The target is a C-type lysozyme inhibitor domain-containing protein from Budviciaceae: MGEMMKKLLAGLFVMGLAGCTVTTEQRVEGTALNYQCESQQLSVILNNEQQLVNVIIAGEPQQLHQVVSASGAKYSNDKYSFWSKGDTAMVLKGDNIIINDCKLVQ

The starting binder is a nanobody of 116 residues: QLQLVESGGGLVQAGGSMRLSCAASGTIVAPEMGWHRQAPGKQRELVAKIFSESTYYDDSVKGRFTISRDNTKNTVYLQMNSLKVEDTAVYYCAAETFSGDKWDYWGQGTQVTVSS

Predicted complex (target, then binder):
Amino acid sequence: MGEMMKKLLAGLFVMGLAGCTVTTEQRVEGTALNYQCESQQLSVILNNEQQLVNVIIAGEPQQLHQVVSASGAKYSNDKYSFWSKGDTAMVLKGDNIIINDCKLVQ
Amino acid sequence: QLQLVESGGGLVQAGGSMRLSCAASGTIVAPEMGWHRQAPGKQRELVAKIFSESTYYDDSVKGRFTISRDNTKNTVYLQMNSLKVEDTAVYYCAAETFSGDKWDYWGQGTQVTVSS
């Protein structure tokens, strides 16, 4: 009877820890913002509480963190940036605009 | 990394028109560009700015001035119509980049003189 309780506790503890680490990286919460851009549509999930946006760029999911901005809202990671002002926005790769003239349609 | 060169200034009669150009060159793009002016003895003031397709105009020039952008030439224009003596100033082109602060690049300015 004591052996069965030890095995249950050990198995439960190990499996719980492994499962939690996998699921926490794919959370997508926030407000959906839909843009019509010059040559494509762009869907952005804005999470104001975590100060980030989630967006698919060139078929790859990207998470961009808010950076200090004097005008509009700026979000960036190692590859891409998202800059919005009112109903307009753009996506940059480095210093180059790669998605331009985005207009919010919601 | 970014240079701004204005052109198109000069002398014009009141009621006339003039077009300013600002050519941007360098290794980076300036997503926001604008025109400022400074009259003698006055502080520099924003006249018009453009970000993507969104434009802004100071109330003193609204309906008379038009800002536009040619992204293929990386050039911004200011079309000034129905000019008044009060529009006399040095006009400066300015830009903000993604990584920069607000209006962190400036041209040398071009004189616009409106005579009565």

The site lies mostly on the target's strands, where W83, M90, L92 and I97 offer nonpolar surface alongside K74 and K85. Nearby target loops add S71, D95 and D101. The nanobody meets this patch with all three binding loops, CDR1, CDR2 and CDR3. Residues are numbered sequentially along each chain, without an antibody numbering scheme.

All structures and binding effects here are model predictions, and experiments might show something different. Each step makes one swap in the baseline, the best design so far, and is compared with it.

What happens with F98I in CDR3? The binder's F98 rests against target K74, S76, S81, W83 and L92, and its backbone hydrogen-bonds to K74. The variant is about level by the score, so the baseline stays. Isoleucine keeps those contacts except S76, and binder E53 picks up target K103. An aromatic ring is apparently not essential here.

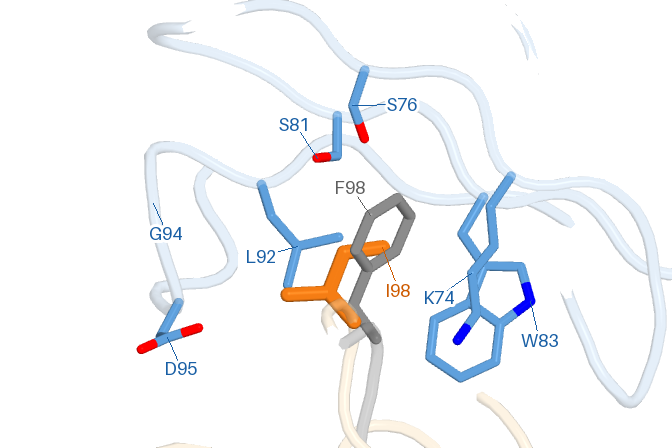
F98I among target K74, S76, S81, W83 and L92, with the old side chain gray, the new one orange and target residues blue. Throughout, dashed lines are the polar contacts of just the one model drawn; the text goes by what most predictions agree on, which may be fewer bonds.

How does the neighboring swap, T97Q, fare? Binder T97 only grazes target K74 and W83. The calculation disfavors the change, and the variant cannot be placed reliably. Such light contacts do not explain the result, though the branched threonine may help shape CDR3.

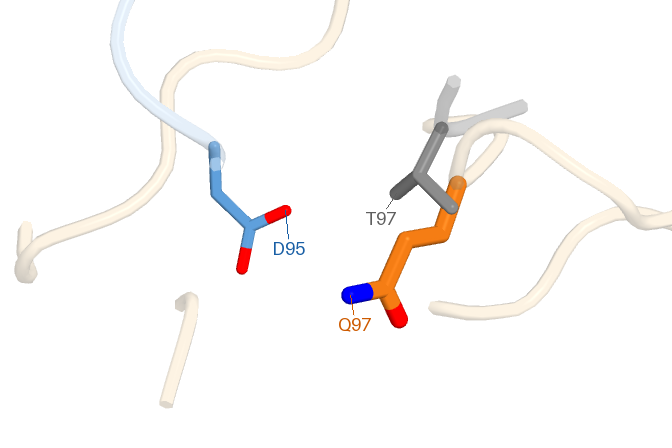
T97Q, shown with target D95.

What does F98H do? It puts a different ring where the binder's phenylalanine meets target W83 and L92. This swap is predicted to destabilize the complex. Its binding geometry is uncertain, but histidine is more polar and probably a poorer partner for those hydrophobic side chains.

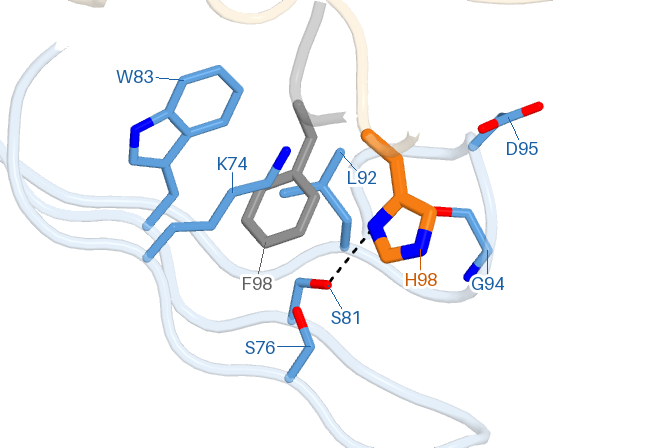
F98H beside target K74, S81, W83 and L92.

What about E53S in CDR2? Binder E53 lies against target D101, putting two negative charges close together. The variant is superior by the score and becomes the baseline. S53 hydrogen-bonds to target D101 and K103, while binder S52 gains a hydrogen bond to the D101 backbone. The likely benefit is that charge repulsion gives way to compatible polar contacts.

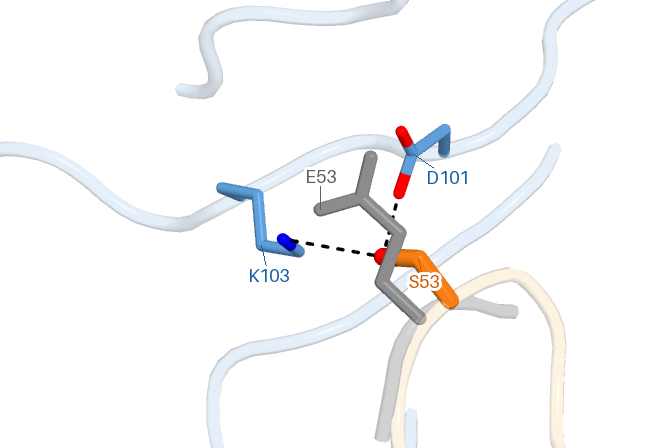
E53S next to target D101 and K103.

How does CDR1 respond to P31F? The binder's proline sits on target W83 and M90. The calculation strongly disfavors this swap and finds no dependable arrangement for the pair. Phenylalanine may be too large for the space, and removing proline also releases a backbone constraint that could be holding the loop in shape.

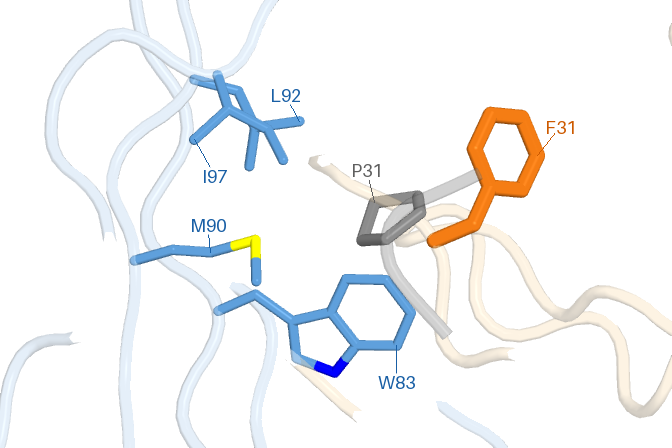
P31F laid onto the earlier design's pose, with target W83, M90, L92 and I97.

What is the effect of F98D? In the current baseline, binder F98 touches target V67 as well as K74, S76, S81, W83 and L92. Aspartate is far inferior by the score, and its contacts cannot be assigned with confidence. Even with target K74 nearby, pulling a short, charged side chain out of water onto a largely nonpolar surface is probably costly.

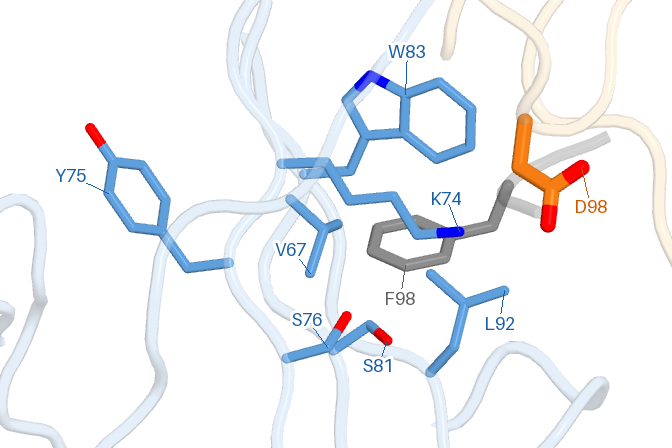
F98D among target V67, K74, W83 and L92.

Where does S52R lead? Binder S52 hydrogen-bonds to target N100 and D101, including the D101 backbone. The swap is predicted to destabilize the complex greatly, leaving no clear binding mode. Arginine could complement D101 in charge, but it likely cannot fit where a small hydroxyl makes close hydrogen bonds.

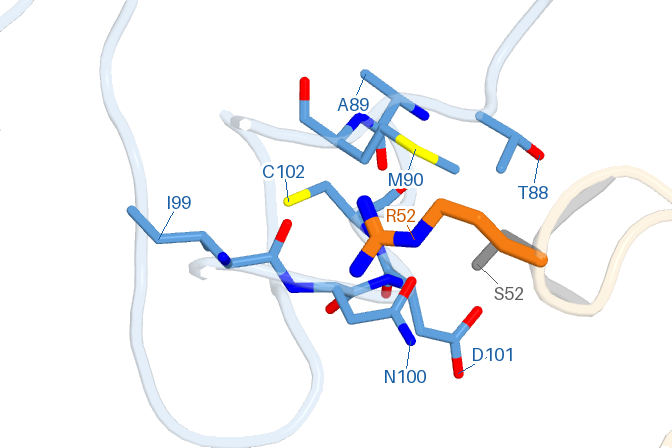
S52R laid onto the earlier design's pose, near target T88, M90, N100 and D101.

What comes of V29F? In CDR1, the binder's valine leans on target I97. Phenylalanine is disfavored by the calculation, and the variant's placement is uncertain. Having a hydrophobic neighbor does not guarantee room for a larger side chain, and the ring may crowd this stretch of the target.

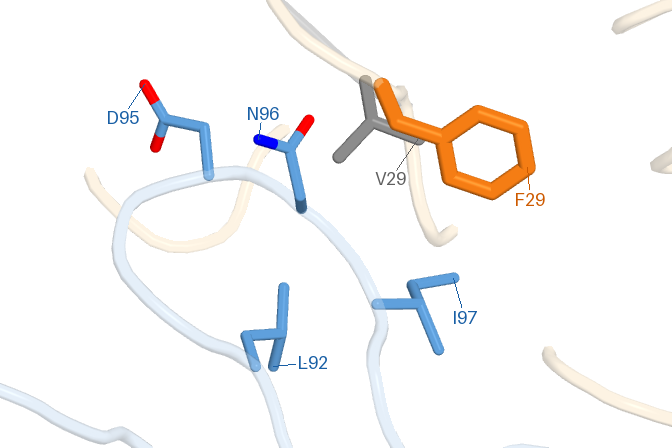
V29F with target L92, D95, N96 and I97.

How does S53H compare? The binder's serine is hydrogen-bonded to target D101 and K103. Histidine is inferior by the score, so serine stays. With no trustworthy structure to inspect, one possible reason is that histidine's ring nitrogens cannot reproduce the hydrogen-bond geometry of the hydroxyl.

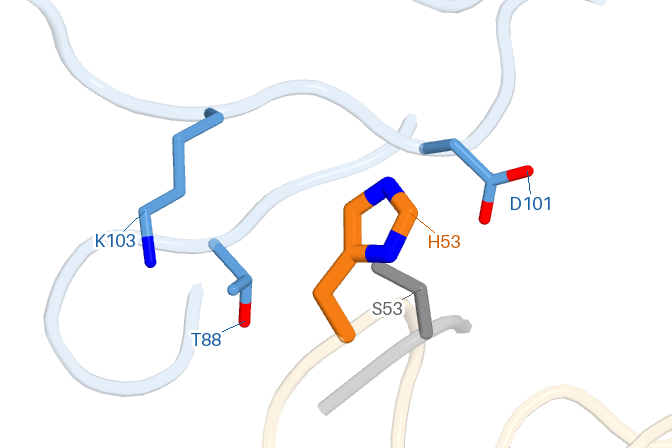
S53H alongside target T88, D101 and K103.

What follows from E96Y in CDR3? Binder E96 forms a salt bridge with target K74, hydrogen-bonds to S71 and touches W83. Tyrosine is strongly disfavored by the calculation, with no well-defined complex. A neutral ring cannot keep the salt bridge, and its bulk may also disturb the fit around target W83.

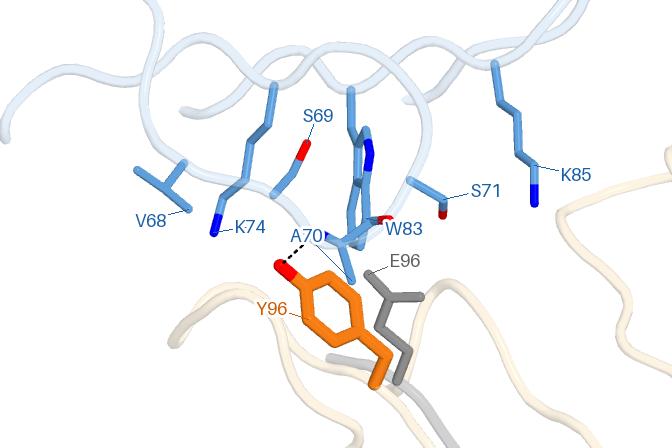
E96Y near target S71, K74, W83 and K85.

What does E32D change? It keeps the charge but shortens the CDR1 side chain that forms a salt bridge with target K85. The variant is far inferior by the score, and its position on the target is unresolved. Aspartate is just one methylene shorter, which suggests that this salt bridge depends on reach as well as charge.

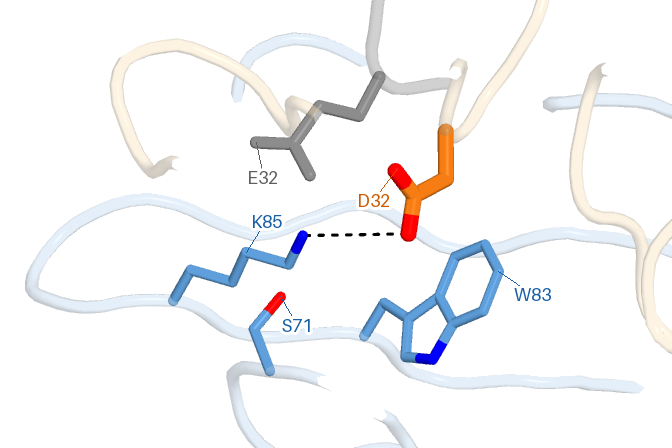
E32D with target S71, W83 and K85.

How does F98M turn out? It trades the binder's rigid ring, lying against target K74, W83 and L92, for a flexible nonpolar chain. Methionine is predicted to destabilize the complex. No reliable contacts emerge, but a flexible chain gives up more freedom on binding and may cover this surface less well.

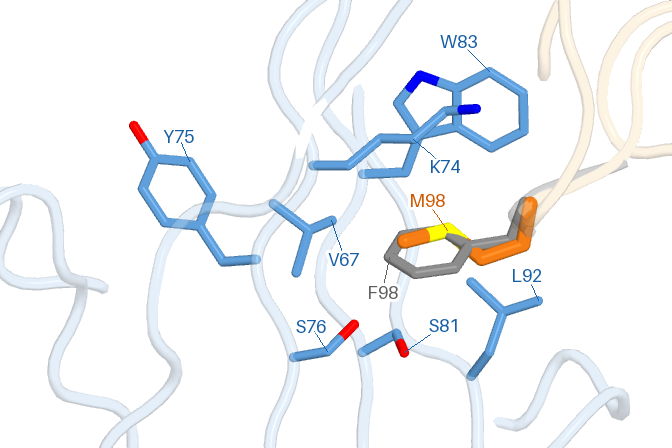
F98M amid target V67, K74, W83 and L92.

And what of F98L? Leucine replaces the same binder ring beside target S81, W83 and L92. The calculation disfavors it heavily and does not settle on a structure. Its isomer isoleucine made little difference on the starting baseline, so branching may matter as well as hydrophobicity. The contacts do not explain so wide a gap.

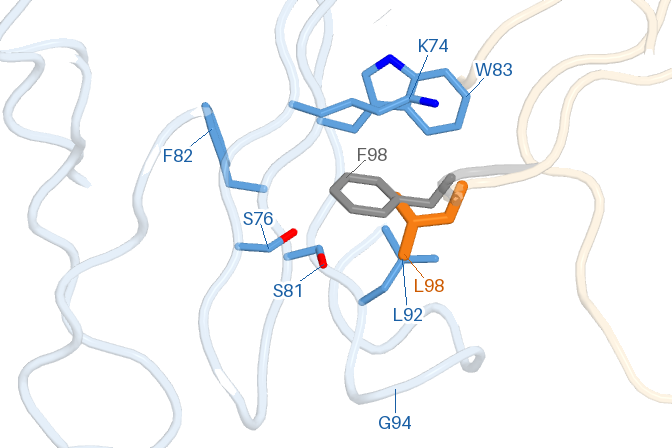
F98L beside target K74, S76, S81, W83 and L92.

What happens with K102G, further along CDR3? Binder K102 only brushes target A70 and S71. This swap is predicted to stabilize the complex and joins E53S in the baseline. Glycine retains a faint contact with A70, while in CDR1, P31 takes over from V29 in packing against target I97. The local contacts offer little explanation. Glycine may let the loop relax, or losing a positive charge may help near the target's lysines.

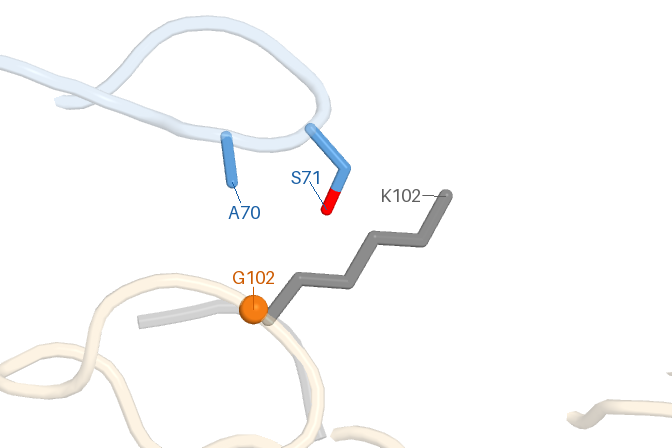
K102G next to target A70 and S71.

How does E32R play out? Binder E32 lies along target K85 and pairs with its charge. Arginine is far inferior by the score, and no convincing bound arrangement appears. The swap presumably turns attraction into repulsion. Together with E32D, it suggests that this position needs both the charge and the length of glutamate.

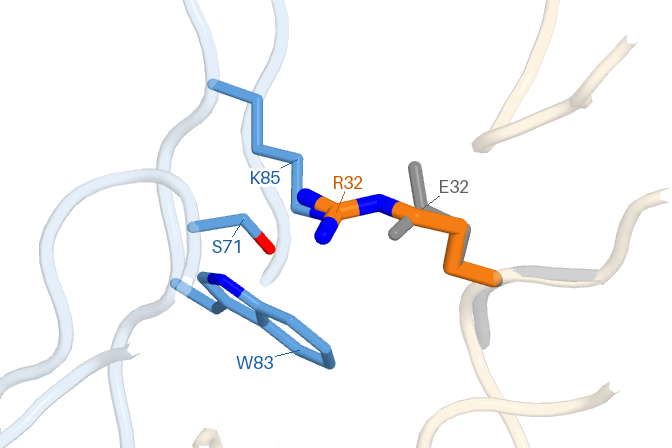
E32R laid onto the earlier design's pose, with target S71, W83 and K85.

What does F51V do in CDR2? The binder's F51 spreads across target W83, K85, T88 and M90. The swap is predicted to destabilize the complex severely. The new geometry is in doubt, but valine is probably too short to span those residues and would leave a gap in the interface.

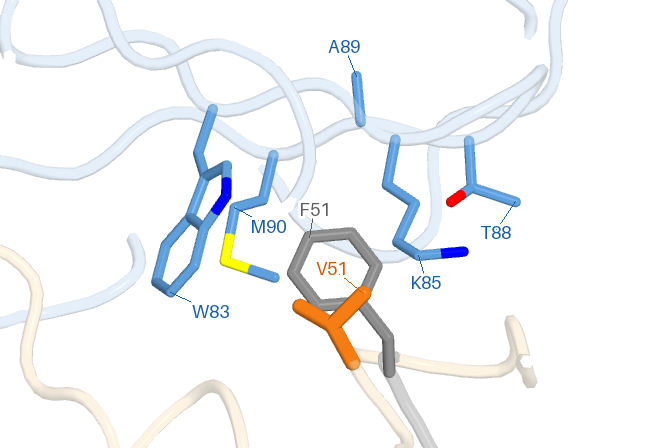
F51V among target W83, K85, T88 and M90.

What about V29S? By this step, binder V29 makes only glancing contact with target D95 and I97. Serine is favored by the calculation and is carried forward. S29 nestles against target N96 and I97 and hydrogen-bonds to the I97 backbone, while its own backbone bonds to N96 and to the backbone of D95.

Elsewhere, binder S99 gains a hydrogen bond to target D95. In CDR2, S52 loses its bond to target N100, and S53 loses those to target D101 and K103. A small polar residue seems to let CDR1 approach closely enough for backbone pairing, which would also fit the result with bulky V29F.

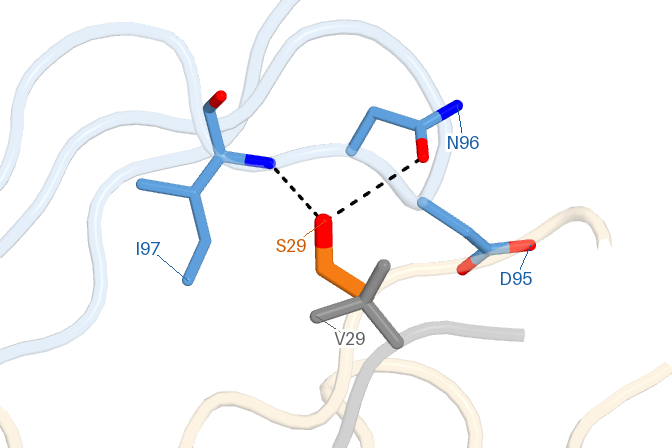
V29S alongside target D95, N96 and I97.

How does S53Y fare? Binder S53 now has only slight contact with target T88, D101 and K103. Tyrosine is superior by the score and enters the baseline. It packs against all three, and the backbones of binder F98 and S99 gain hydrogen bonds to target D95, although binder S54 loses contact with target T88.

The ring likely covers surface that serine had left open, without bringing back glutamate's charge. Histidine was disfavored here, but it is a different ring and replaced a serine that still had its hydrogen bonds. A swap's value may depend on the baseline it enters.

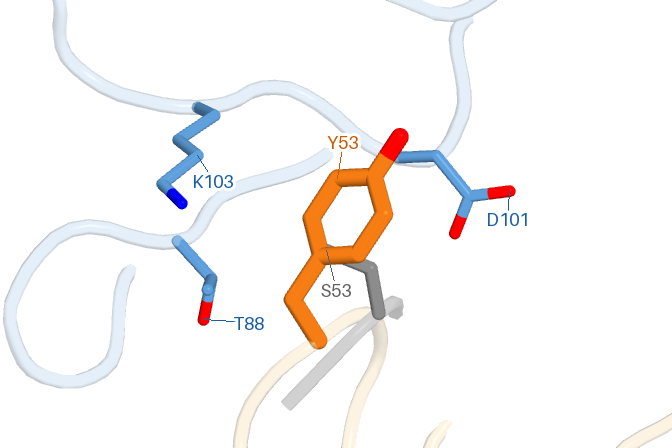
S53Y with target T88, D101 and K103.

What is the effect of F98P? Binder F98 contacts target K74, S76, S81, W83 and L92, and its backbone bonds to K74 and D95. The calculation strongly disfavors proline. P98 keeps the bond to K74 but packs only against L92 and D95. Binder S99 also loses its bonds to target D95, and binder P31 loses contact with target I97. Proline probably both uncovers the W83 patch and bends the loop away from its earlier shape.

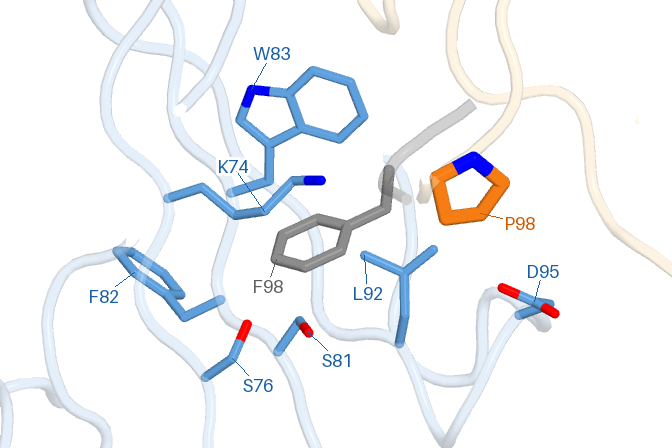
F98P near target K74, W83, L92 and D95.

The best design overall carries V29S, E53Y (by way of serine) and K102G, and is far superior to the start by the score. Its interface is predicted with confidence, and its sequence is: QLQLVESGGGLVQAGGSMRLSCAASGTISAPEMGWHRQAPGKQRELVAKIFSYSTYYDDSVKGRFTISRDNTKNTVYLQMNSLKVEDTAVYYCAAETFSGDGWDYWGQGTQVTVSS

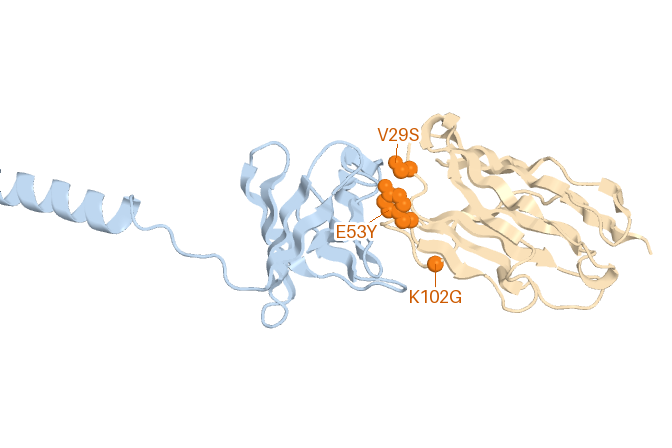
The whole final complex, with the target pale blue, the binder pale orange and side chains that differ from the start as orange spheres.

For this target, the predictions favor closely fitted nonpolar side chains around W83, M90 and L92. The binder supplies a compact proline at 31 and phenylalanines at 51 and 98. Isoleucine was the only replacement tried at 98 that held level. Beside this core, the calculation prefers two binder glutamates: E32, which reaches target K85, and E96, which bonds to target S71 and rests on W83. The earlier salt bridge from E96 to target K74 is absent from the final model.

Around the edges, the favored binder has small serines at 29 and 52, hydrogen-bonding to the target's D95 to I97 stretch and to D101, respectively. It also has a tyrosine at 53 to cover target T88, D101 and K103, threonine at 97 and glycine at 102. The predictions argue against bulk at binder positions 29, 31 and 52, a negative charge at 53, shortening or reversing the acid at 32, tyrosine at 96, a small side chain at 51, and polar residues or proline at 98, where even leucine and methionine fall short.